# Fitting a nanobody to the chaperone IbpA

How can a binder satisfy a surface where exposed strand backbone and nonpolar side chains lie among both acids and bases? That is the problem at this site on IbpA, an HSP20-family molecular chaperone from an unclassified Brevibacterium. All structures and changes in binding described here come from computation, not measurement.

Target sequence: MKETTRDSDVSRLQDLIDHSHLKSIDYYEVSARRFESESPAGESGNVSIDLAVRSDESEFGIRLTGTADFPQGQATVSVAGEYEAEDGFVVHERTVRHFANEVGVMTVLPYLREGVATITAKVFGSPVHLPIIPRGEITIDLEDPDSRESD

Starting nanobody: DVQLVESGGGLVQPGGSLRLSCAASGRTFSDLEMGWFRQAPGKEREFVVAINRKGRTEDAVSLEGRFTISRDNAKNTVYLQINSLRPEDTAVYYCASDTRSGRWMSLTHSGYDYWGQGTLVTVSS

A model of the two together, with the target as the first chain:
Amino acid sequence: MKETTRDSDVSRLQDLIDHSHLKSIDYYEVSARRFESESPAGESGNVSIDLAVRSDESEFGIRLTGTADFPQGQATVSVAGEYEAEDGFVVHERTVRHFANEVGVMTVLPYLREGVATITAKVFGSPVHLPIIPRGEITIDLEDPDSRESD
Amino acid sequence: DVQLVESGGGLVQPGGSLRLSCAASGRTFSDLEMGWFRQAPGKEREFVVAINRKGRTEDAVSLEGRFTISRDNAKNTVYLQINSLRPEDTAVYYCASDTRSGRWMSLTHSGYDYWGQGTLVTVSS
């Protein structure tokens, strides 16, 4: 059976979208620490985002973990969209990865963005805003959002 | 802490095959998610394949199934089988691990906490 054609992948993704629903948004970590020895203004920080996936029978999930490493502190937010497929529908692991790229990241990203901005506003004294992330990107390491976003 | 040591890299002809090994120590191996990444000259480190604690695998779609990961918990070792090698597969290959929950499989290098030093694979014309 041929399984890797573009038409087959698109059909399988659409079937998964049509036969599943978002069950919950779950936070796995919300943490931050402020450093006492702050650097002078002008020293930049770094934000990285990890994408992880999970599938098990009729359930699957897309999890984003953002880490902000700045001179004034460190913060981590990890949040997932948890999905459930209809009874009798087969969830293919390869299709979950495509789902993540096309739907899942865009669904979960606003929760990560809000989480990072909120905890850094409290703990760093100013919010860190995640950059705009192009649709379809599944593996992203982001440098300082301020230095990259204007380009 | 986890320590990772890759081996098995070298010079290979196009169309050939190669098996890389990654020995792990420092924590219970069966609790680790293991992955392989690669970095070609002038490129970002990219995901190749991963295997979770239960033996489920994910691979990069662009690599067309030519890369297969396996694990041997008795030897604390993960393997990368590379088939049908092409010149564009020339890169430094890195073994990586993560101790996060065993049901999640990271697809990005930022999701892995421990890294080996890498092993060079060169595919010559």

Numbering runs sequentially along each chain, without an antibody scheme. Every mutation is in the nanobody, either in its CDR2 loop (positions 56 to 59 here) or its CDR3 loop (100 to 111). Each variant is built from, and compared with, the best design so far, called the incumbent.

## 1. Positions 100 and 108

What follows from changing Arg100 to Phe and Thr108 to Ser?

Prediction: Computed affinity falls sharply, and the starting design stays. Thr108 hydrogen-bonds to the target's Asp50 and Leu51 backbone, while Arg100 has no steady partner. The variant has no reliable binding geometry. Serine keeps the hydroxyl, so threonine's methyl may matter, but Phe100 could equally be responsible.

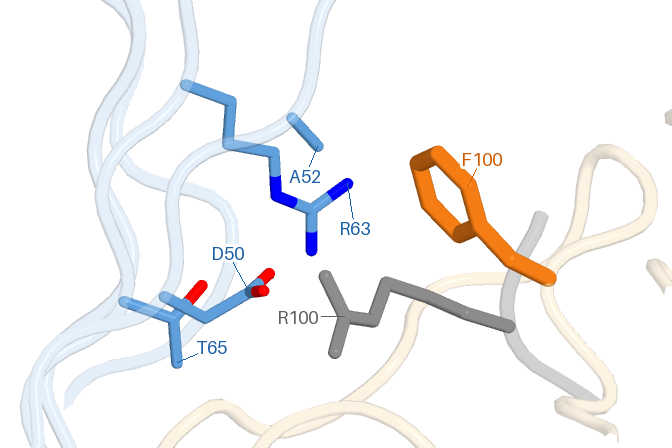
Arg100 to Phe, overlaid on the earlier pose near target Asp50 and Arg63, with the old side chain gray, the new orange and target residues blue. Only one of the repeated predictions is pictured each time, with dashes for its possible hydrogen bonds; some don't hold up in repeat predictions, and the text doesn't count them.

## 2. Positions 106 and 111

How does CDR3 respond to Ser106 to His with Gly111 to Asn?

Prediction: Modelled affinity drops steeply. In the incumbent, Ser106 and the backbone of Gly111 hydrogen-bond to target Asp50. The variant cannot be placed with confidence, perhaps because larger side chains crowd that acid.

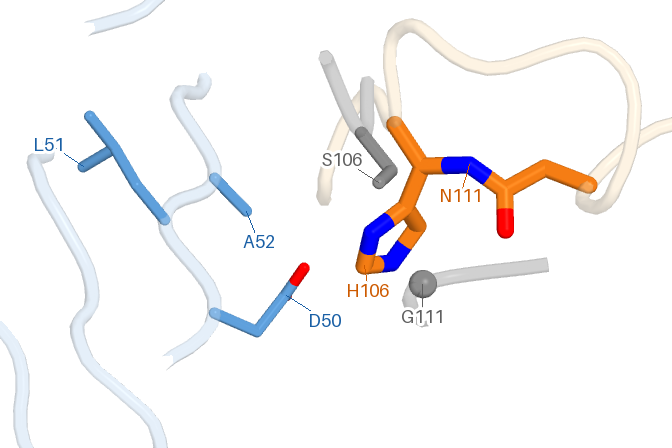
Ser106 to His and Gly111 to Asn, with target Asp50, Leu51 and Ala52.

## 3. Position 110

What does Ser110 to Ala do?

Prediction: Predicted affinity rises, making this the incumbent. Serine only grazes the target's Ile49 and Asp50, whereas alanine rests against Asp50. A plausible gain is shedding a hydroxyl that has no hydrogen-bond partner on the target.

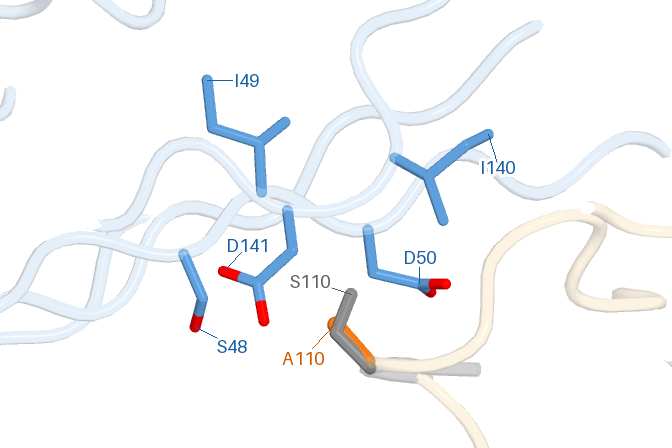
Ser110 to Ala, with target Ile49 and Asp50.

## 4. Positions 59 and 107

What is expected of Asp59 to Thr with Leu107 to Asp?

Prediction: There is a large fall in computed affinity. Asp59 forms salt bridges with target Arg94 and Arg97. Leu107 pairs its backbone with target Leu51 and nestles against Leu51, Val53 and Arg97. No dependable pose emerges after the change. Burying a charge in that largely nonpolar patch is a likely cost, though neither mutation is tested alone.

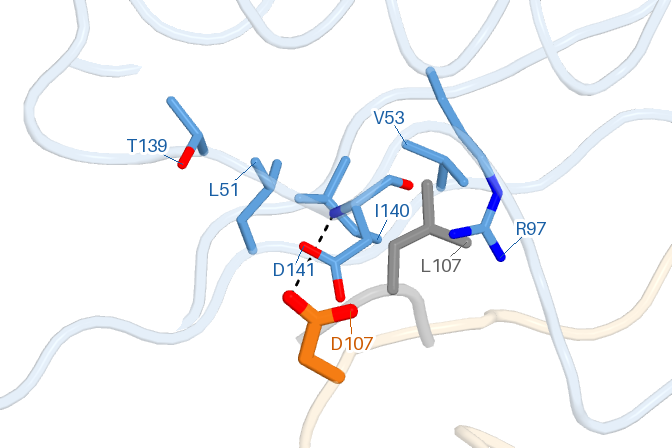
Leu107 to Asp, with target Leu51, Val53 and Arg97.

## 5. Position 108

How does Thr108 to Met fare?

Prediction: Modelled affinity falls far below the incumbent's. Threonine touches target Leu51 and hydrogen-bonds to its backbone and to Asp50. With methionine, the complex is uncertain. This single mutation suggests that the spot suits a short hydroxyl-bearing side chain better than a long nonpolar one.

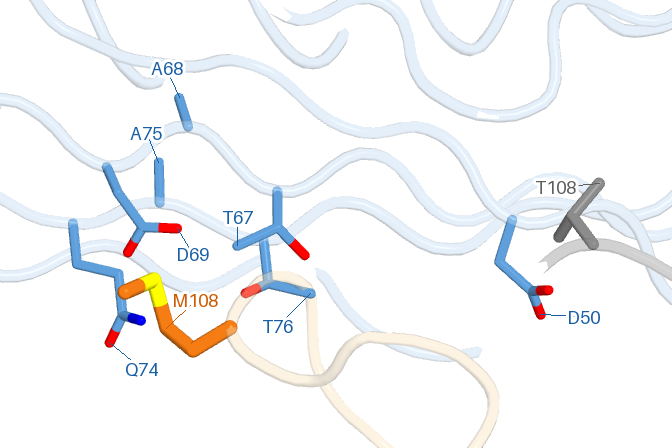
Thr108 to Met, overlaid on the earlier pose near target Asp50, Thr67 and Gln74.

## 6. Position 110

What happens on changing Ala110 to Lys?

Prediction: Predicted affinity falls, so alanine stays. Lysine might seem a natural partner for target Asp50, but it lies against target Ser48 instead. Leu107 also loses contact with target Leu51, and Thr108 loses its hydrogen bond to that residue's backbone, suggesting a disturbed loop.

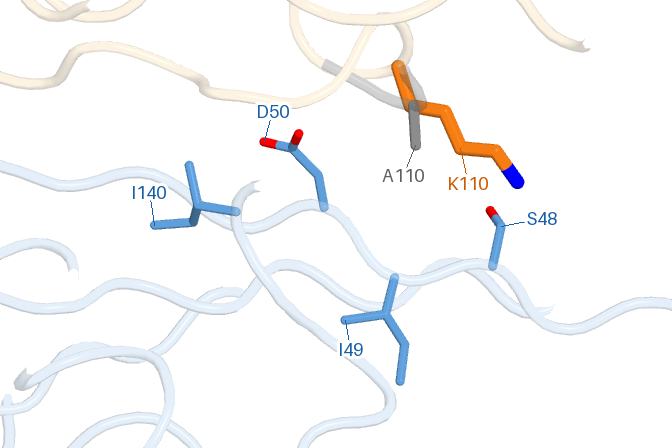
Ala110 to Lys, with target Ser48 and Asp50.

## 7. Positions 56 and 110

Where do Arg56 to Asn and Ala110 to His lead?

Prediction: Computed affinity falls heavily. Arg56 engages target Ser55 and Glu93, and Ala110 meets target Asp50, but neither replacement holds a steady contact. The nanobody shifts, and Asp59 loses its bonds to target Arg97. Either mutation could trigger this.

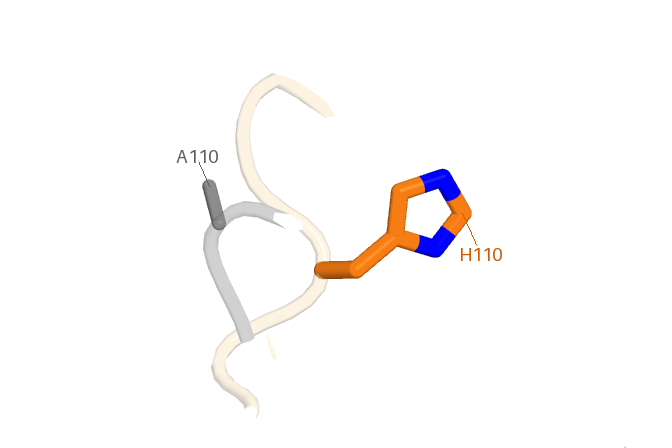
Ala110 to His, with the old binder overlaid on the new pose and no target residue near enough to draw.

## 8. Positions 59 and 106

What comes of Asp59 to Asn plus Ser106 to Ala?

Prediction: The pair brings a steep fall in modelled affinity. It removes the charge that pairs with target Arg94 and Arg97 and the hydroxyl that bonds to target Asp50, leaving no trustworthy pose. Neither side chain grows appreciably, so lost polar bonding is a likelier cause than crowding.

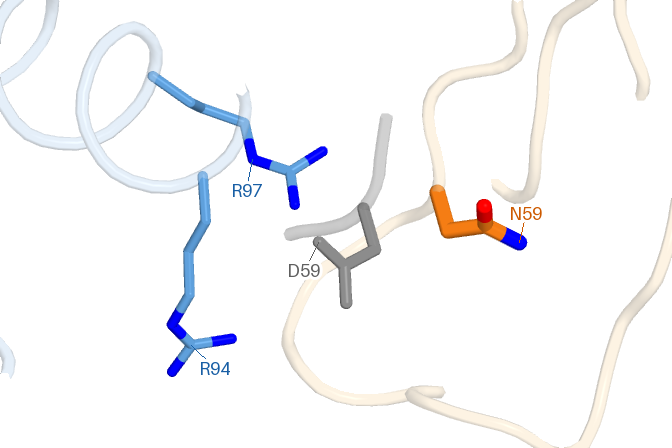
Asp59 to Asn, with target Arg94 and Arg97.

## 9. Positions 56 and 103

What is the effect of Arg56 to Gln with Arg103 to Asp?

Prediction: Computed affinity rises, and both mutations carry forward. Gln56 trades a salt bridge with target Glu93 for a hydrogen bond and also bonds to the backbone of target Ser55. Asp103 still leans on target Arg54, without placing a positive charge beside it. Relief of that repulsion may help, although no new salt bridge appears and the credit cannot be divided.

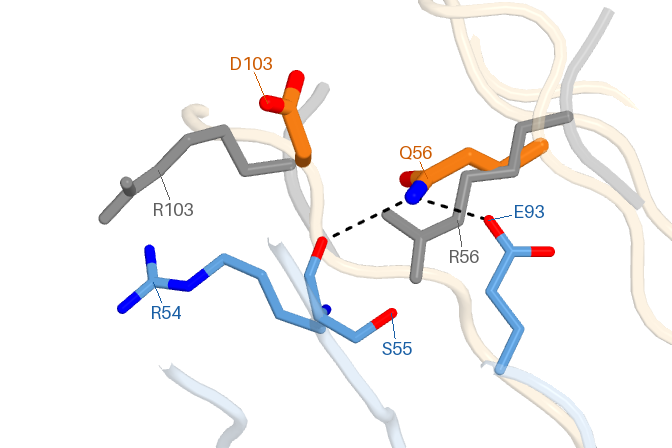
Arg56 to Gln and Arg103 to Asp, with target Arg54, Ser55 and Glu93.

## 10. Positions 106 and 108

How do Ser106 to Arg and Thr108 to Ile compare with the incumbent?

Prediction: Modelled affinity falls. Both original hydroxyls bond to target Asp50. Arg106 now forms a salt bridge there, and Ile108 meets target Leu51 and Ile138. However, the pose moves, breaking the links from Gln56 to target Ser55, Asp103 to target Arg54 and Gly111 to target Asp50. The losses apparently outweigh the local gains.

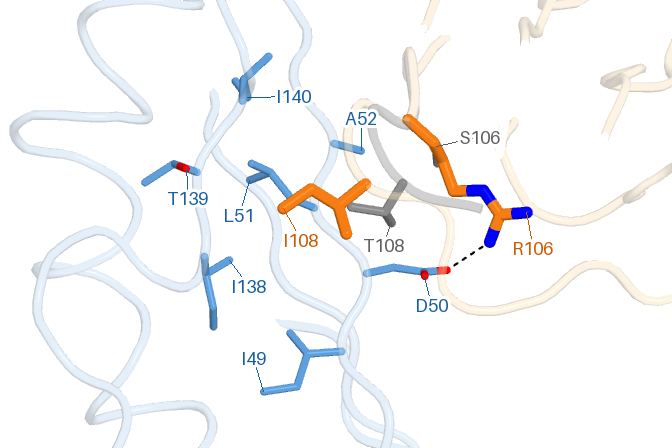
Thr108 to Ile and Ser106 to Arg, with target Asp50, Leu51 and Ile138.

## 11. Positions 100 and 104

What results from Arg100 to Asp with Trp104 to Lys?

Prediction: Predicted affinity plunges. In this incumbent, Arg100 forms a salt bridge with target Asp50, while lying near target Arg63. Trp104 covers a broad target patch including Tyr28, Val53, Ile62 and Ala80. The variant finds no convincing placement. Lysine probably cannot replace that flat ring, and Asp100 may also repel Asp50.

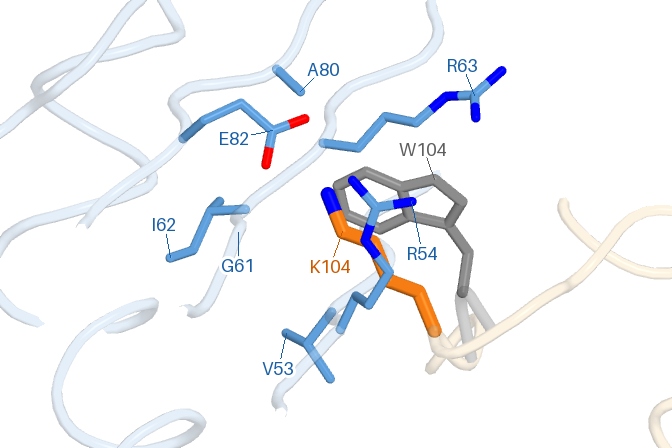
Trp104 to Lys, overlaid on the earlier pose near target Val53, Ile62 and Ala80.

## 12. Positions 106 and 110

What if Ser106 to Thr accompanies Ala110 to Lys?

Prediction: Computed affinity declines. Thr106 loses serine's hydrogen bond to target Asp50 and only brushes Leu51 and Ala52 on the same strand. Lys110 again exchanges target Asp50 for Ser48. Since lysine alone is unfavorable in variant 6, threonine's share is unclear.

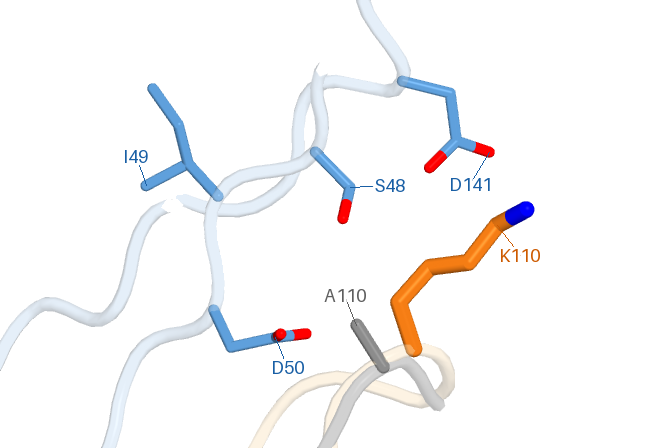
Ala110 to Lys, with target Ser48, Asp50 and Asp141.

## 13. Positions 57 and 59

How does CDR2 take Thr57 to Arg with Asp59 to Gly?

Prediction: Modelled affinity holds about level, and the incumbent stays. Either residue at 57 merely skims target Glu93. Gly59 keeps the backbone hydrogen bond to target Arg97 but gives up the salt bridge, which seems dispensable in this setting. That casts suspicion on the mutations at 107 and 106 in variants 4 and 8.

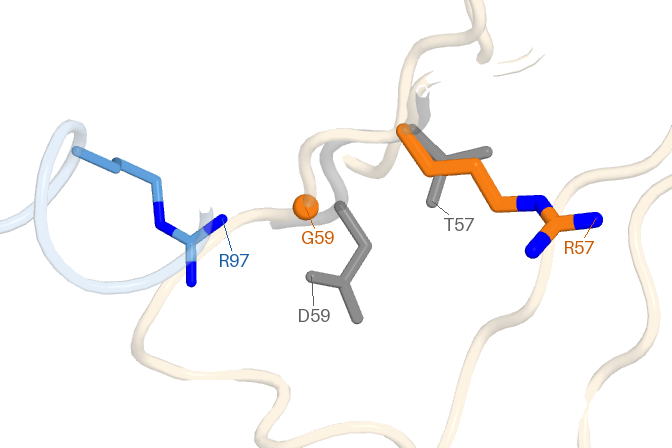
Asp59 to Gly and Thr57 to Arg, with target Arg97.

## 14. Positions 58 and 105

What do Glu58 to Gln and Met105 to Ile bring?

Prediction: A rise in computed affinity makes this the incumbent. Gln58 keeps its contact with target Val53 and adds a hydrogen bond to the backbone of target Glu93. Ile105 preserves methionine's backbone pairing with Val53. A neutral amide may suit the nearby acid, and branched isoleucine may favor a strand shape, but neither effect is isolated.

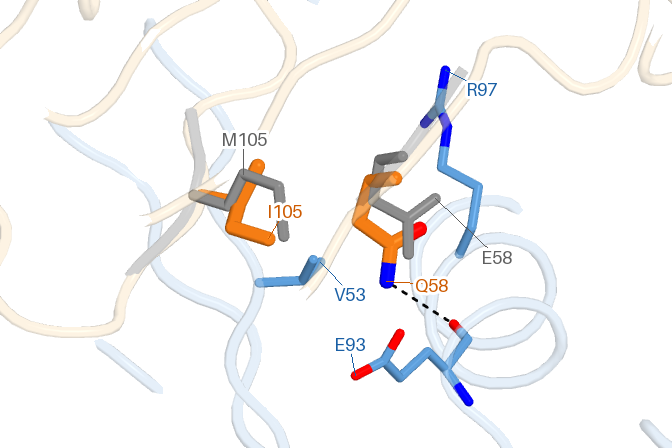
Glu58 to Gln and Met105 to Ile, with target Val53, Glu93 and Arg97.

## 15. Position 110

What does Ala110 to Tyr do?

Prediction: Predicted affinity is essentially unchanged, so alanine remains. Tyrosine gives up contact with target Asp50 and reaches the target's Ser48 and Asp141, hydrogen-bonding to the latter. The exchange appears even, so size alone does not explain lysine's result here.

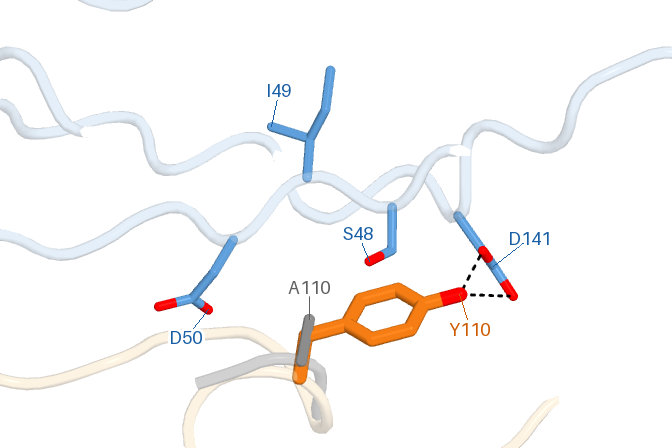
Ala110 to Tyr, with target Ser48, Asp50 and Asp141.

## The resulting design

Variant 14 is the overall best, with predicted affinity far above the start. It carries Arg56 to Gln, Glu58 to Gln, Arg103 to Asp, Met105 to Ile and Ser110 to Ala.

Final sequence: DVQLVESGGGLVQPGGSLRLSCAASGRTFSDLEMGWFRQAPGKEREFVVAINRKGQTQDAVSLEGRFTISRDNAKNTVYLQINSLRPEDTAVYYCASDTRSGDWISLTHAGYDYWGQGTLVTVSS

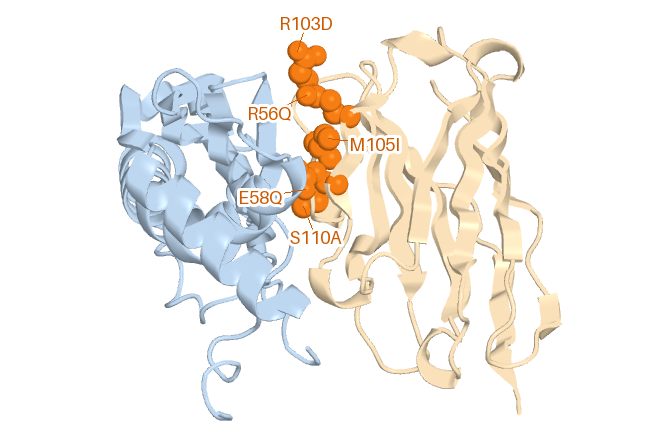
The final complex, with the target pale blue, the binder pale orange and side chains that differ from the start as orange spheres.

## What this target wants

The predictions favor a CDR3 that pairs its backbone, at 105 and 107, with the target's Val53 and Leu51. They keep a broad aromatic ring at 104 and a nonpolar leucine at 107, although each is replaced only alongside another mutation. Around target Asp50, they favor small hydrogen-bonding residues: the binder's Ser106, Thr108 and Gly111. At 110, alanine beats serine and lysine, and tyrosine does about as well as alanine.

In CDR2, the favored design presents neutral glutamines at 56 and 58 to target Glu93, and these arrive together with Asp103 and Ile105 in CDR3. The salt bridge from Asp59 appears optional.

The predictions argue against methionine at 108 and lysine at 110, and more tentatively against charge at 104 or 107, replacing Ser106, or a positive residue beside target Arg54. A new salt bridge is unlikely to pay if the surrounding contacts break to make room for it.